The starting design was a 64-residue helical minibinder set against a LuxR family transcriptional regulator from Sphingomonadales. Its first helix and the loop after it lay across a patch of the target's strands and loops. All structures and outcomes here were computed, so experiments might show different effects on binding.

Target sequence: MCACIFAQGWHKPAMVMKSTAFAALLALSSPAMADEPAPTPAEAQFAQILGWEGRWQVAETDALQIVFEVTARGKTVVERWETASGLHSITVYHLDADSVIATHYCPQGNQPRLQSVAGDGSVIAFEFRDITGLDEGESHQFALSYTVREDGSLLRSEVYRSAEGEGEPGSYTLMRAPESGS

Starting binder sequence: MSKEEAEKLVENLKDLATYLVKNALYKPENVKSIVEEILADYKDQGLVEEVEEEVEEHIEELAA

Computed backbone of the complex, before any changes:
Amino acid sequence: MCACIFAQGWHKPAMVMKSTAFAALLALSSPAMADEPAPTPAEAQFAQILGWEGRWQVAETDALQIVFEVTARGKTVVERWETASGLHSITVYHLDADSVIATHYCPQGNQPRLQSVAGDGSVIAFEFRDITGLDEGESHQFALSYTVREDGSLLRSEVYRSAEGEGEPGSYTLMRAPESGS
Amino acid sequence: MSKEEAEKLVENLKDLATYLVKNALYKPENVKSIVEEILADYKDQGLVEEVEEEVEEHIEELAA
């Protein structure tokens, strides 16, 4: 203990200062626990998305591949849809408070923003939040989910919405490409 | 490109077009543009016009 508080020989009262304030010291030792709390659901979801870094083949078609690229010092993941002519679209993932935000940059020119919902396992699901760049008559991404399968493949499923309603759910099965290295 | 490669490309592009029209609800003219951009990389290969015609016909059928 810091003896300077008791320097006058009159420290007893000793200080107790100490008191259960020393129990507060136990609470302070809890800062090590507070500095390393269990990940929140959103933190766990983002950690999963970080783990998808690399190139993925789409089992249903060779017309595109999906590449997850980590950037911004590990704070952002960019999902790239790549066709033979180049980059088709991206979706950008980052943490915000209690959710992961997914912002899609659509070839139609709109930017729907989705947010993750609390989950309980192998599914990461996002709900529509808001949108920029939506022109009259355009559809937009409305929901997105990833299911992590036991063989390490991902089932990517999404729903688009327009003024006339929802499209059929679209799904792609992603399998790691041999050159991705992970 | 070989006949087999052209048939595979048609299949792949029809699948993508179906996804964009049916699942993503893109306007058919935008899907045609996307297909044309992809096929621009094949423009000096044989059968590319046949591939384009068949895929665009599929897009029209989806929009009907």

In the binder's first helix, Asn12 rested against target Asp62 and Ala63, and Asn23 against Pro169 and Gly170. Between them, Tyr19 lay among target Trp81, Gly170, Ser171 and Tyr172 and hydrogen-bonded to Glu158. In the loop, binder Leu25 touched target Tyr160 and bonded through its backbone to Ser139, while Tyr26 met target Cys106, Pro107, Gln108 and Tyr160. Each candidate was made from the best design so far, called the parent, and compared with it.

The first candidate carried E37N, at a glutamate in the binder's second helix that had no lasting contact with the target. Predicted binding was far weaker, and the change was dropped. The variant could not be placed reliably on the target, a result the contacts did not explain.

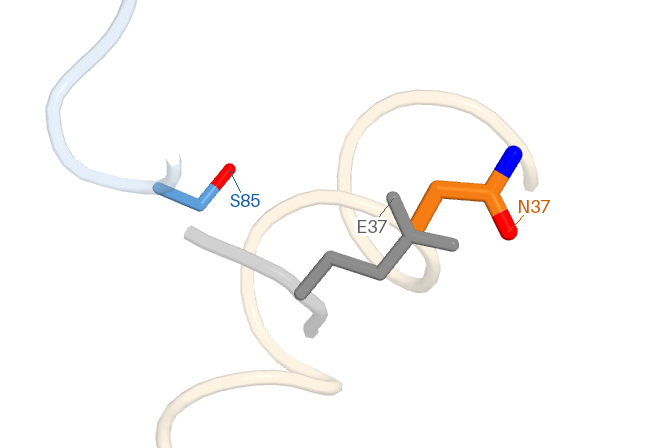
E37N near target Ser85, with the old side chain in gray, the new one in orange and target residues in blue. Here and below, any dashes link polar atoms that lie close in one sampled model; a bond that most other predictions lack is treated as absent in the text.

A24Q lengthened an alanine at the end of the first helix that only grazed target Tyr160. This candidate was predicted to bind better and became the parent. The glutamine lay against target Gly167, although binder Tyr26 lost its contact with Pro107. The longer side chain probably reached a target loop that a methyl group could not.

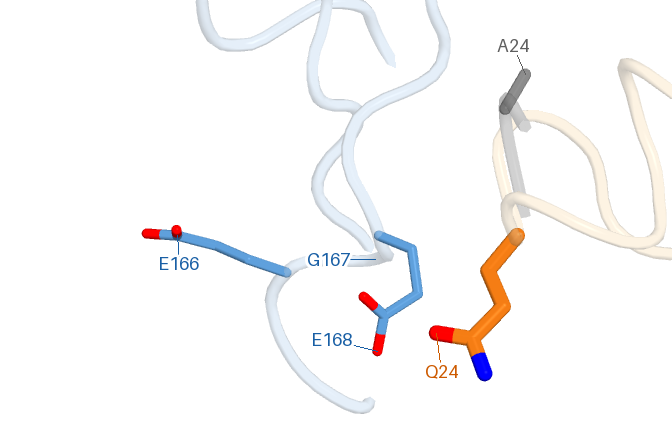
A24Q beside target Glu166, Gly167 and Glu168, with the old binder laid onto the new pose.

N12Y and N23Q were tried together. Binder Asn12 touched target Ala63, while Asn23 lay on Pro169 and Gly170 and shared a backbone hydrogen bond with Glu168. The pair came out far behind in the prediction and was discarded. No dependable binding mode emerged. Both replacements were larger and may have crowded the target's loops, but their effects could not be separated.

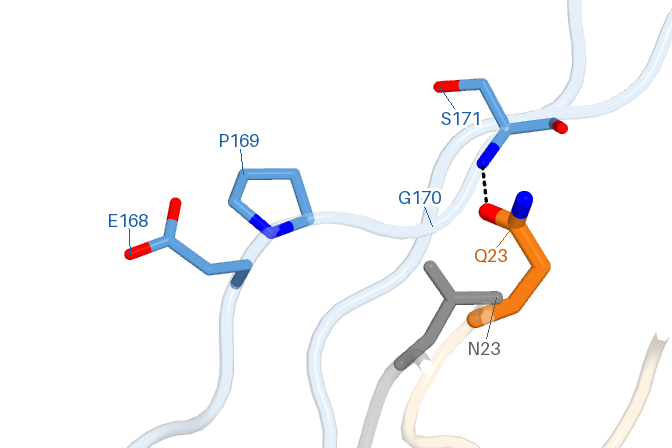
N23Q with target Glu168, Pro169, Gly170 and Ser171.

I34F put an aromatic ring in place of a second-helix isoleucine that leaned on target Pro107. Predicted affinity was lower, so isoleucine stayed. The phenylalanine kept Pro107 and added His88, but binder Lys27 lost touch with target Gly137. The ring may have gained its extra contact at the expense of the fit nearby.

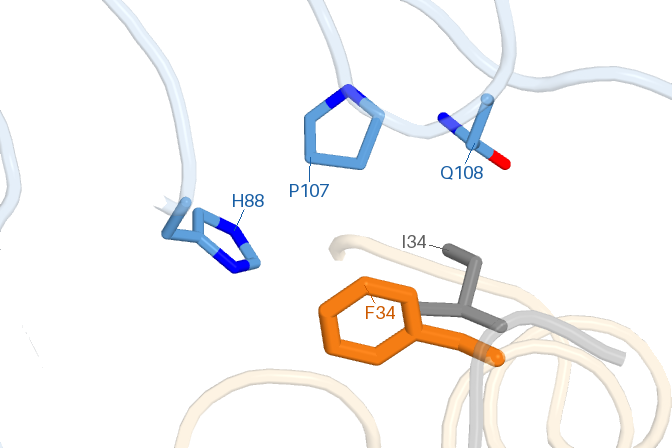
I34F with target His88, Pro107 and Gln108.

N30D turned an amide into a carboxylate in the second helix, where Asn30 hydrogen-bonded to target Gln108. The change was predicted to be strongly deleterious and was not kept. The aspartate held no stable contact, and binder Asn23 and Gln24 lost contacts along target Gly167 to Pro169. An aspartate side chain cannot donate a hydrogen bond, and its charge may also have been unwelcome at this acidic site.

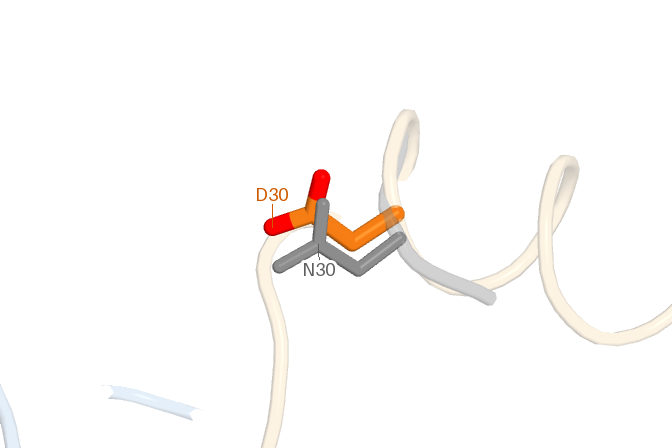
N30D with the old binder laid onto the new pose and no target residue close enough to be drawn.

The next candidate combined N12S, Y19H and Y26H. Binder Asn12 touched target Ala63, and Tyr19 sat by Trp81 and Tyr172, bonding to Glu158 and the Gly170 backbone. Tyr26 lay against target His88, Cys106, Gln108 and Tyr160, with a hydrogen bond to His88. The candidate was predicted to bind much worse, and the parent stood. Its position on the target was uncertain. Histidine is smaller and more polar than tyrosine, and the lost surface at position 26 was one plausible cause, though this combination could not establish it.

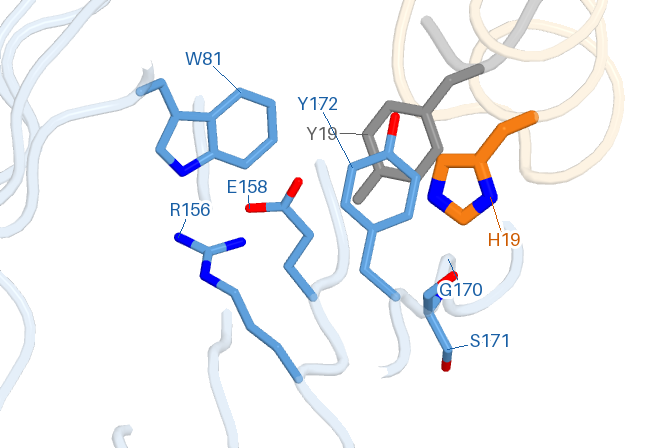
Y19H among target Trp81, Arg156, Glu158, Gly170, Ser171 and Tyr172.

Y26S, made alone, removed the ring that spanned target His88, Cys106, Gln108 and Tyr160. Predicted affinity was much lower, and tyrosine was retained. The model found no convincing arrangement for the complex. Serine has a hydroxyl too, but presumably could neither fill the space nor carry that group as far as His88.

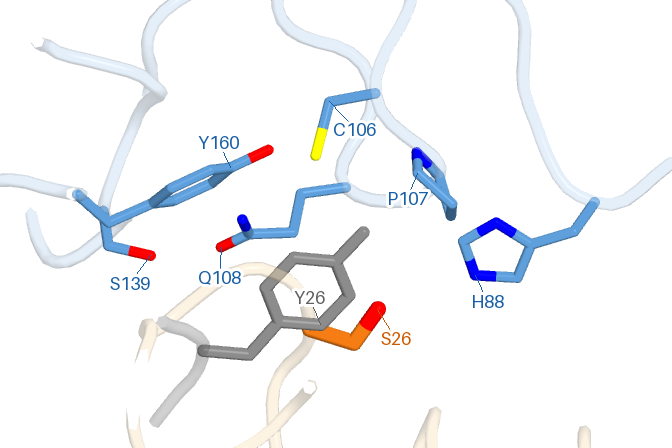
Y26S with target His88, Cys106, Pro107, Gln108, Ser139 and Tyr160.

N23A, K27Q and I34V came as a set. Binder Asn23 adjoined target Glu168 to Gly170, Lys27 touched Gly137 and formed a salt bridge with Glu164, and Ile34 met Pro107. Predicted binding was much weaker, and none was carried forward. The binder moved, leaving Ala23 and Gln27 with only glancing contacts and Val34 against target His88. Binder Asn12 gained hydrogen bonds to target Thr61 and Asp62, while Asp15 and Tyr19 lost theirs to Thr61 and Gly170. Trimming several side chains at once probably loosened the fit.

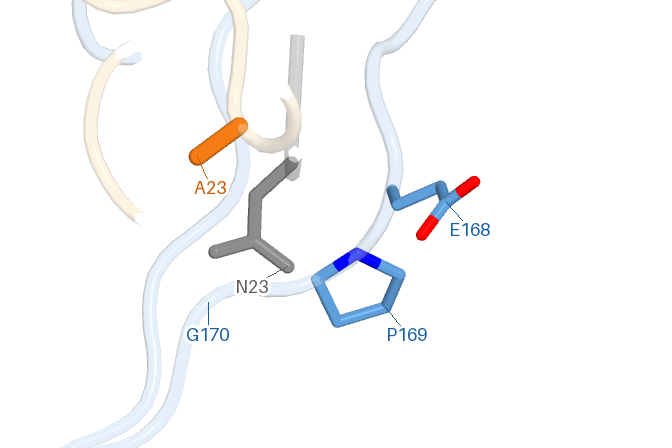
N23A with target Glu168, Pro169 and Gly170.

Y26S was then paired with I38Q, taking away the ring beside target His88 and replacing a second-helix isoleucine that brushed Ser85. This candidate fell far behind the parent in the prediction and was set aside. It had no well-defined placement. Y26S had done the same alone, so little could be learned about position 38.

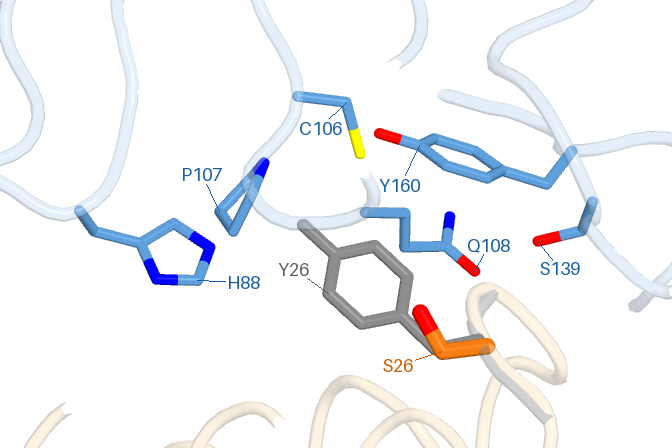
Y26S with target His88, Cys106, Pro107, Gln108, Ser139 and Tyr160, the variant laid onto the earlier design's pose.

Y19F and L25A removed the hydroxyl of a tyrosine bonded to target Glu158 and Gly170 and shortened a leucine lying on Glu158 and Tyr160. Together they were predicted to be neutral, and the parent was kept. In a shifted complex, Phe19 still lay along target Gly170 to Tyr172, and Ala25 kept the backbone bond to Ser139. Binder Lys8 gained a salt bridge with target Asp62, and the backbone bond to Glu168 passed from Asn23 to Lys22. Neither the hydroxyl nor the leucine side chain seemed essential, though the new contacts may have offset their loss.

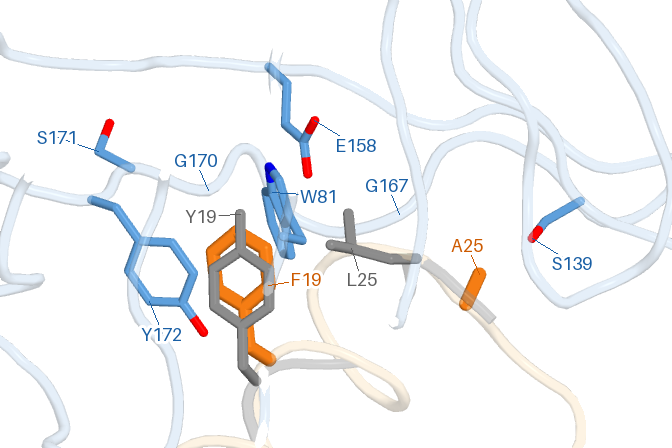
Y19F and L25A with target Trp81, Ser139, Glu158, Gly167, Gly170, Ser171 and Tyr172.

N12M and K27A replaced the asparagine next to target Ala63 and the lysine that reached Gly137 and Glu164. The combination was predicted to be highly deleterious and went no further. The model could not settle on a complex. Added length at position 12 or lost reach at position 27 could have been responsible.

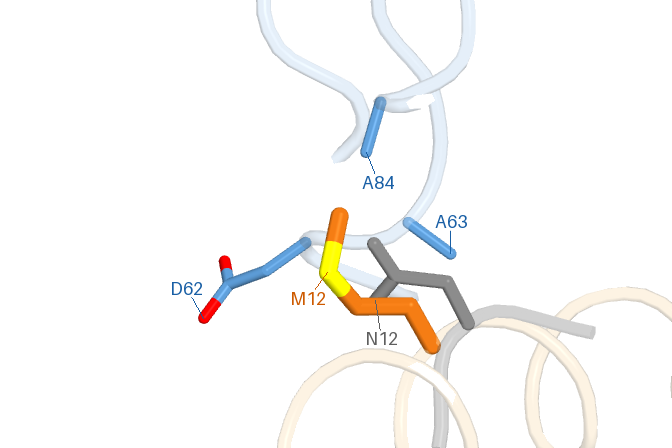
N12M with target Asp62, Ala63 and Ala84.

N23T, Q24S and Y26F altered the junction of helix and loop. Binder Asn23 and Gln24 lay along target Gly167 to Gly170, and Tyr26 bonded to His88. Predicted affinity was far lower, leaving the parent in place. The binder repositioned, with Thr23 only skimming the target and Ser24 making a backbone bond to Ser139. Phe26 touched target Pro107 and Gln108 but no longer His88, Cys106 or Tyr160. The missing hydroxyl may have mattered, as may the loss of the glutamine's reach.

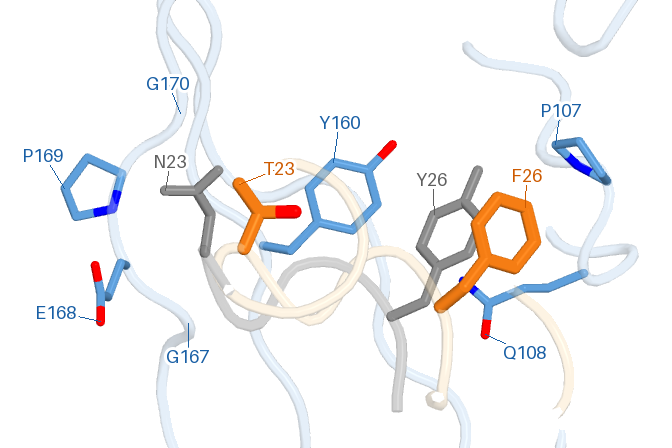
Y26F and N23T with target Pro107, Gln108, Tyr160 and Gly167 through Gly170.

D15R and Y42R introduced arginines. Binder Asp15 hydrogen-bonded to target Thr61 and sat near the like charge of Asp62, while Tyr42 lightly touched Ala84 and Ser85. The candidate was predicted to bind far worse and was rejected. No trustworthy complex was obtained. Reversing the charge beside Asp62 might have been expected to help, but either long, charged side chain may have fitted poorly.

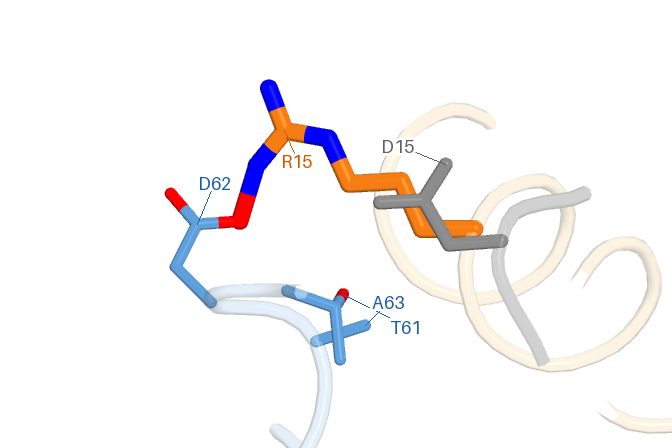
D15R with target Thr61, Asp62 and Ala63.

L20F and L25G enlarged a first-helix leucine that just reached target His88 and removed the side chain lying on Glu158 and Tyr160. The pair came out ahead in the prediction and became the parent. Phe20 settled against His88, and Gly25 preserved the backbone bond to Ser139. As the binder shifted, its Lys8 and Asn12 engaged target Asp62, while Tyr19 and Asn23 gave up bonds to the Gly170 and Glu168 backbones. The ring may have filled space beside His88 while glycine let the loop adjust, but neither change was tested alone.

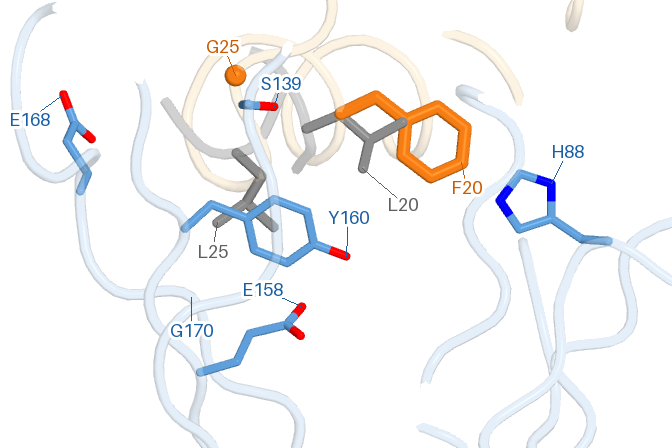
L25G and L20F with target His88, Ser139, Glu158, Tyr160, Glu168 and Gly170.

E37Y replaced the binder glutamate that now grazed target Ser85. Predicted binding was essentially unchanged, and the change was not adopted. The tyrosine made the same faint contact, suggesting that this peripheral position offered a ring little to grip. The earlier result with asparagine remained unexplained.

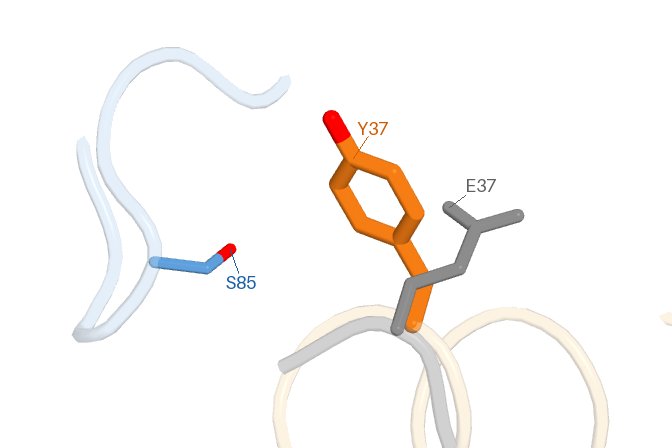
E37Y beside target Ser85.

N12S, D15I and N23V were combined along the first helix. Binder Asn12 touched target Asp62 and Ala63, Asp15 bonded to Thr61, and Asn23 bonded to the backbone of Glu168 and Pro169. Predicted affinity was higher, and all three passed into a new parent. Ser12 made a backbone bond to Thr61, Ile15 lay against Glu60 and Thr61, and Val23 covered Pro169 and Gly170. Binder Leu16 also reached target Leu64, and Tyr26 regained its bond to His88. Removing a negative charge near Asp62 and adding compact nonpolar surface probably suited these loops, although no single change could be credited.

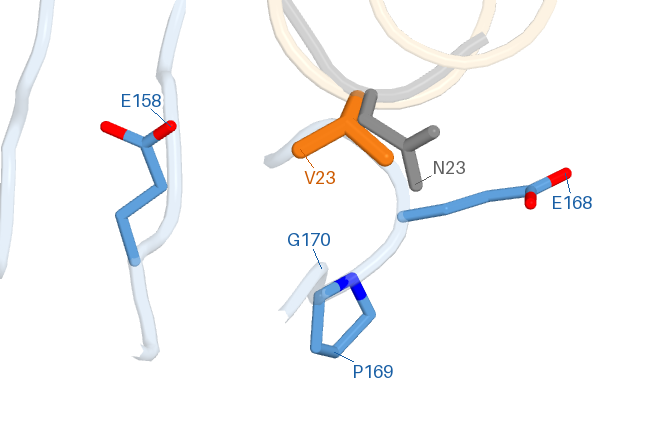
N23V with target Glu158, Glu168, Pro169 and Gly170.

K22R and K27Y changed a lysine that lay against target Glu168, backbone bonded to backbone, and another that now merely brushed Gly137. The pair was predicted to be neutral, so both lysines stayed. Arg22 kept the old contacts and added a salt bridge with Glu168, while Tyr27 skimmed target Glu136 to Glu138. The salt bridge may have been worth little because water competes well for exposed charges.

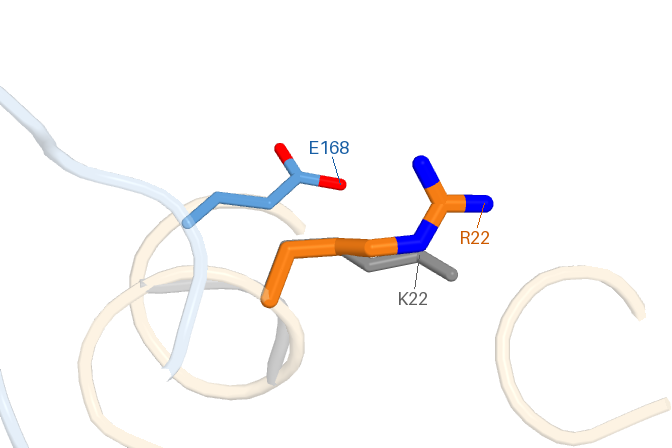
K22R beside target Glu168.

Y19H returned with K43L and E53K. Binder Tyr19 lay between target Trp81 and Tyr172 and bonded to Glu158, whereas Lys43 and Glu53 stood clear of the target. The candidate came out level with the parent in the prediction and was not kept. His19 preserved the bond and the other contacts except Ser171, and Leu43 and Lys53 stayed out of the interface. This site apparently accepted another flat ring, which pointed toward Y26H as the problem in the earlier histidine candidate.

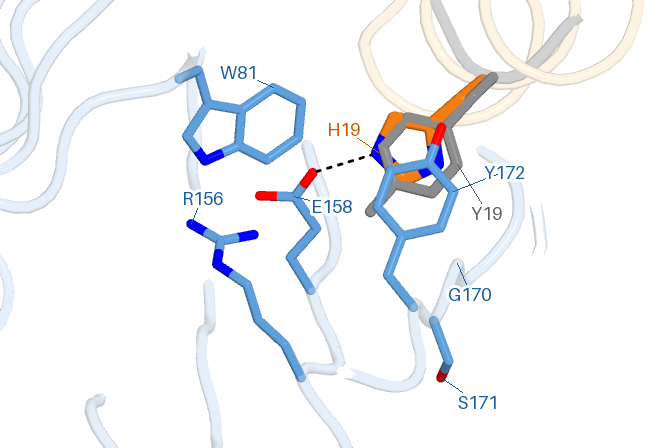
Y19H with target Trp81, Arg156, Glu158, Gly170, Ser171 and Tyr172.

The best design overall carried N12S, D15I, L20F, N23V, A24Q and L25G. It was predicted to bind far better than the starting design, and its interface was modelled with confidence.

Final binder sequence: MSKEEAEKLVESLKILATYFVKVQGYKPENVKSIVEEILADYKDQGLVEEVEEEVEEHIEELAA

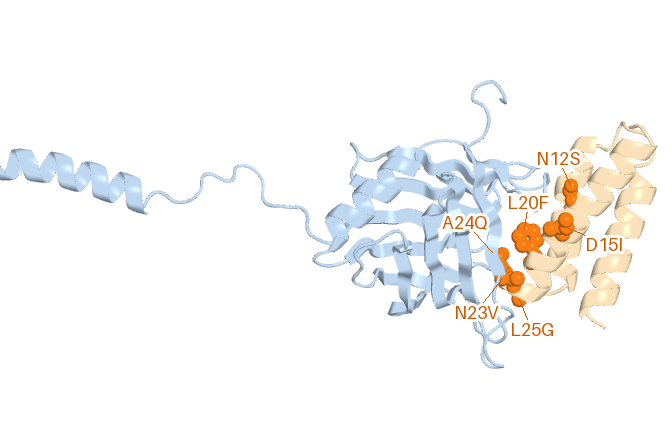
The whole final complex, with the target in pale blue, the binder in pale orange and side chains that differ from the start as orange spheres.

The predictions favored an interface carried by the binder's first helix and following loop, built around aromatic side chains. Tyr26 bonded to target His88 and lay against Cys106 to Gln108, and every candidate that replaced it had much weaker predicted binding. Position 19 held a flat ring against target Gly170 and Tyr172, with phenylalanine or histidine tolerated in place of tyrosine alongside other changes. Phe20, which arrived with Gly25, added a ring beside His88.

Around these rings, the predictions favored glutamine at binder position 24, which finally bonded to target Ser139 and Glu158 and touched Tyr160, and asparagine at 30. As a group, a small residue at 12 and branched nonpolar ones at 15 and 23 suited the target loops around Thr61 and Pro169, with binder Leu16 resting on Ala63 and Leu64. Positions 22 and 25 made their hydrogen bonds through the backbone and tolerated other side chains. The predictions argued against serine at 26, aspartate at 30, phenylalanine at 34 and, for unclear reasons, asparagine at 37. Large residues at 12 and arginine at 15 also looked unfavorable, though they were seen only in combinations.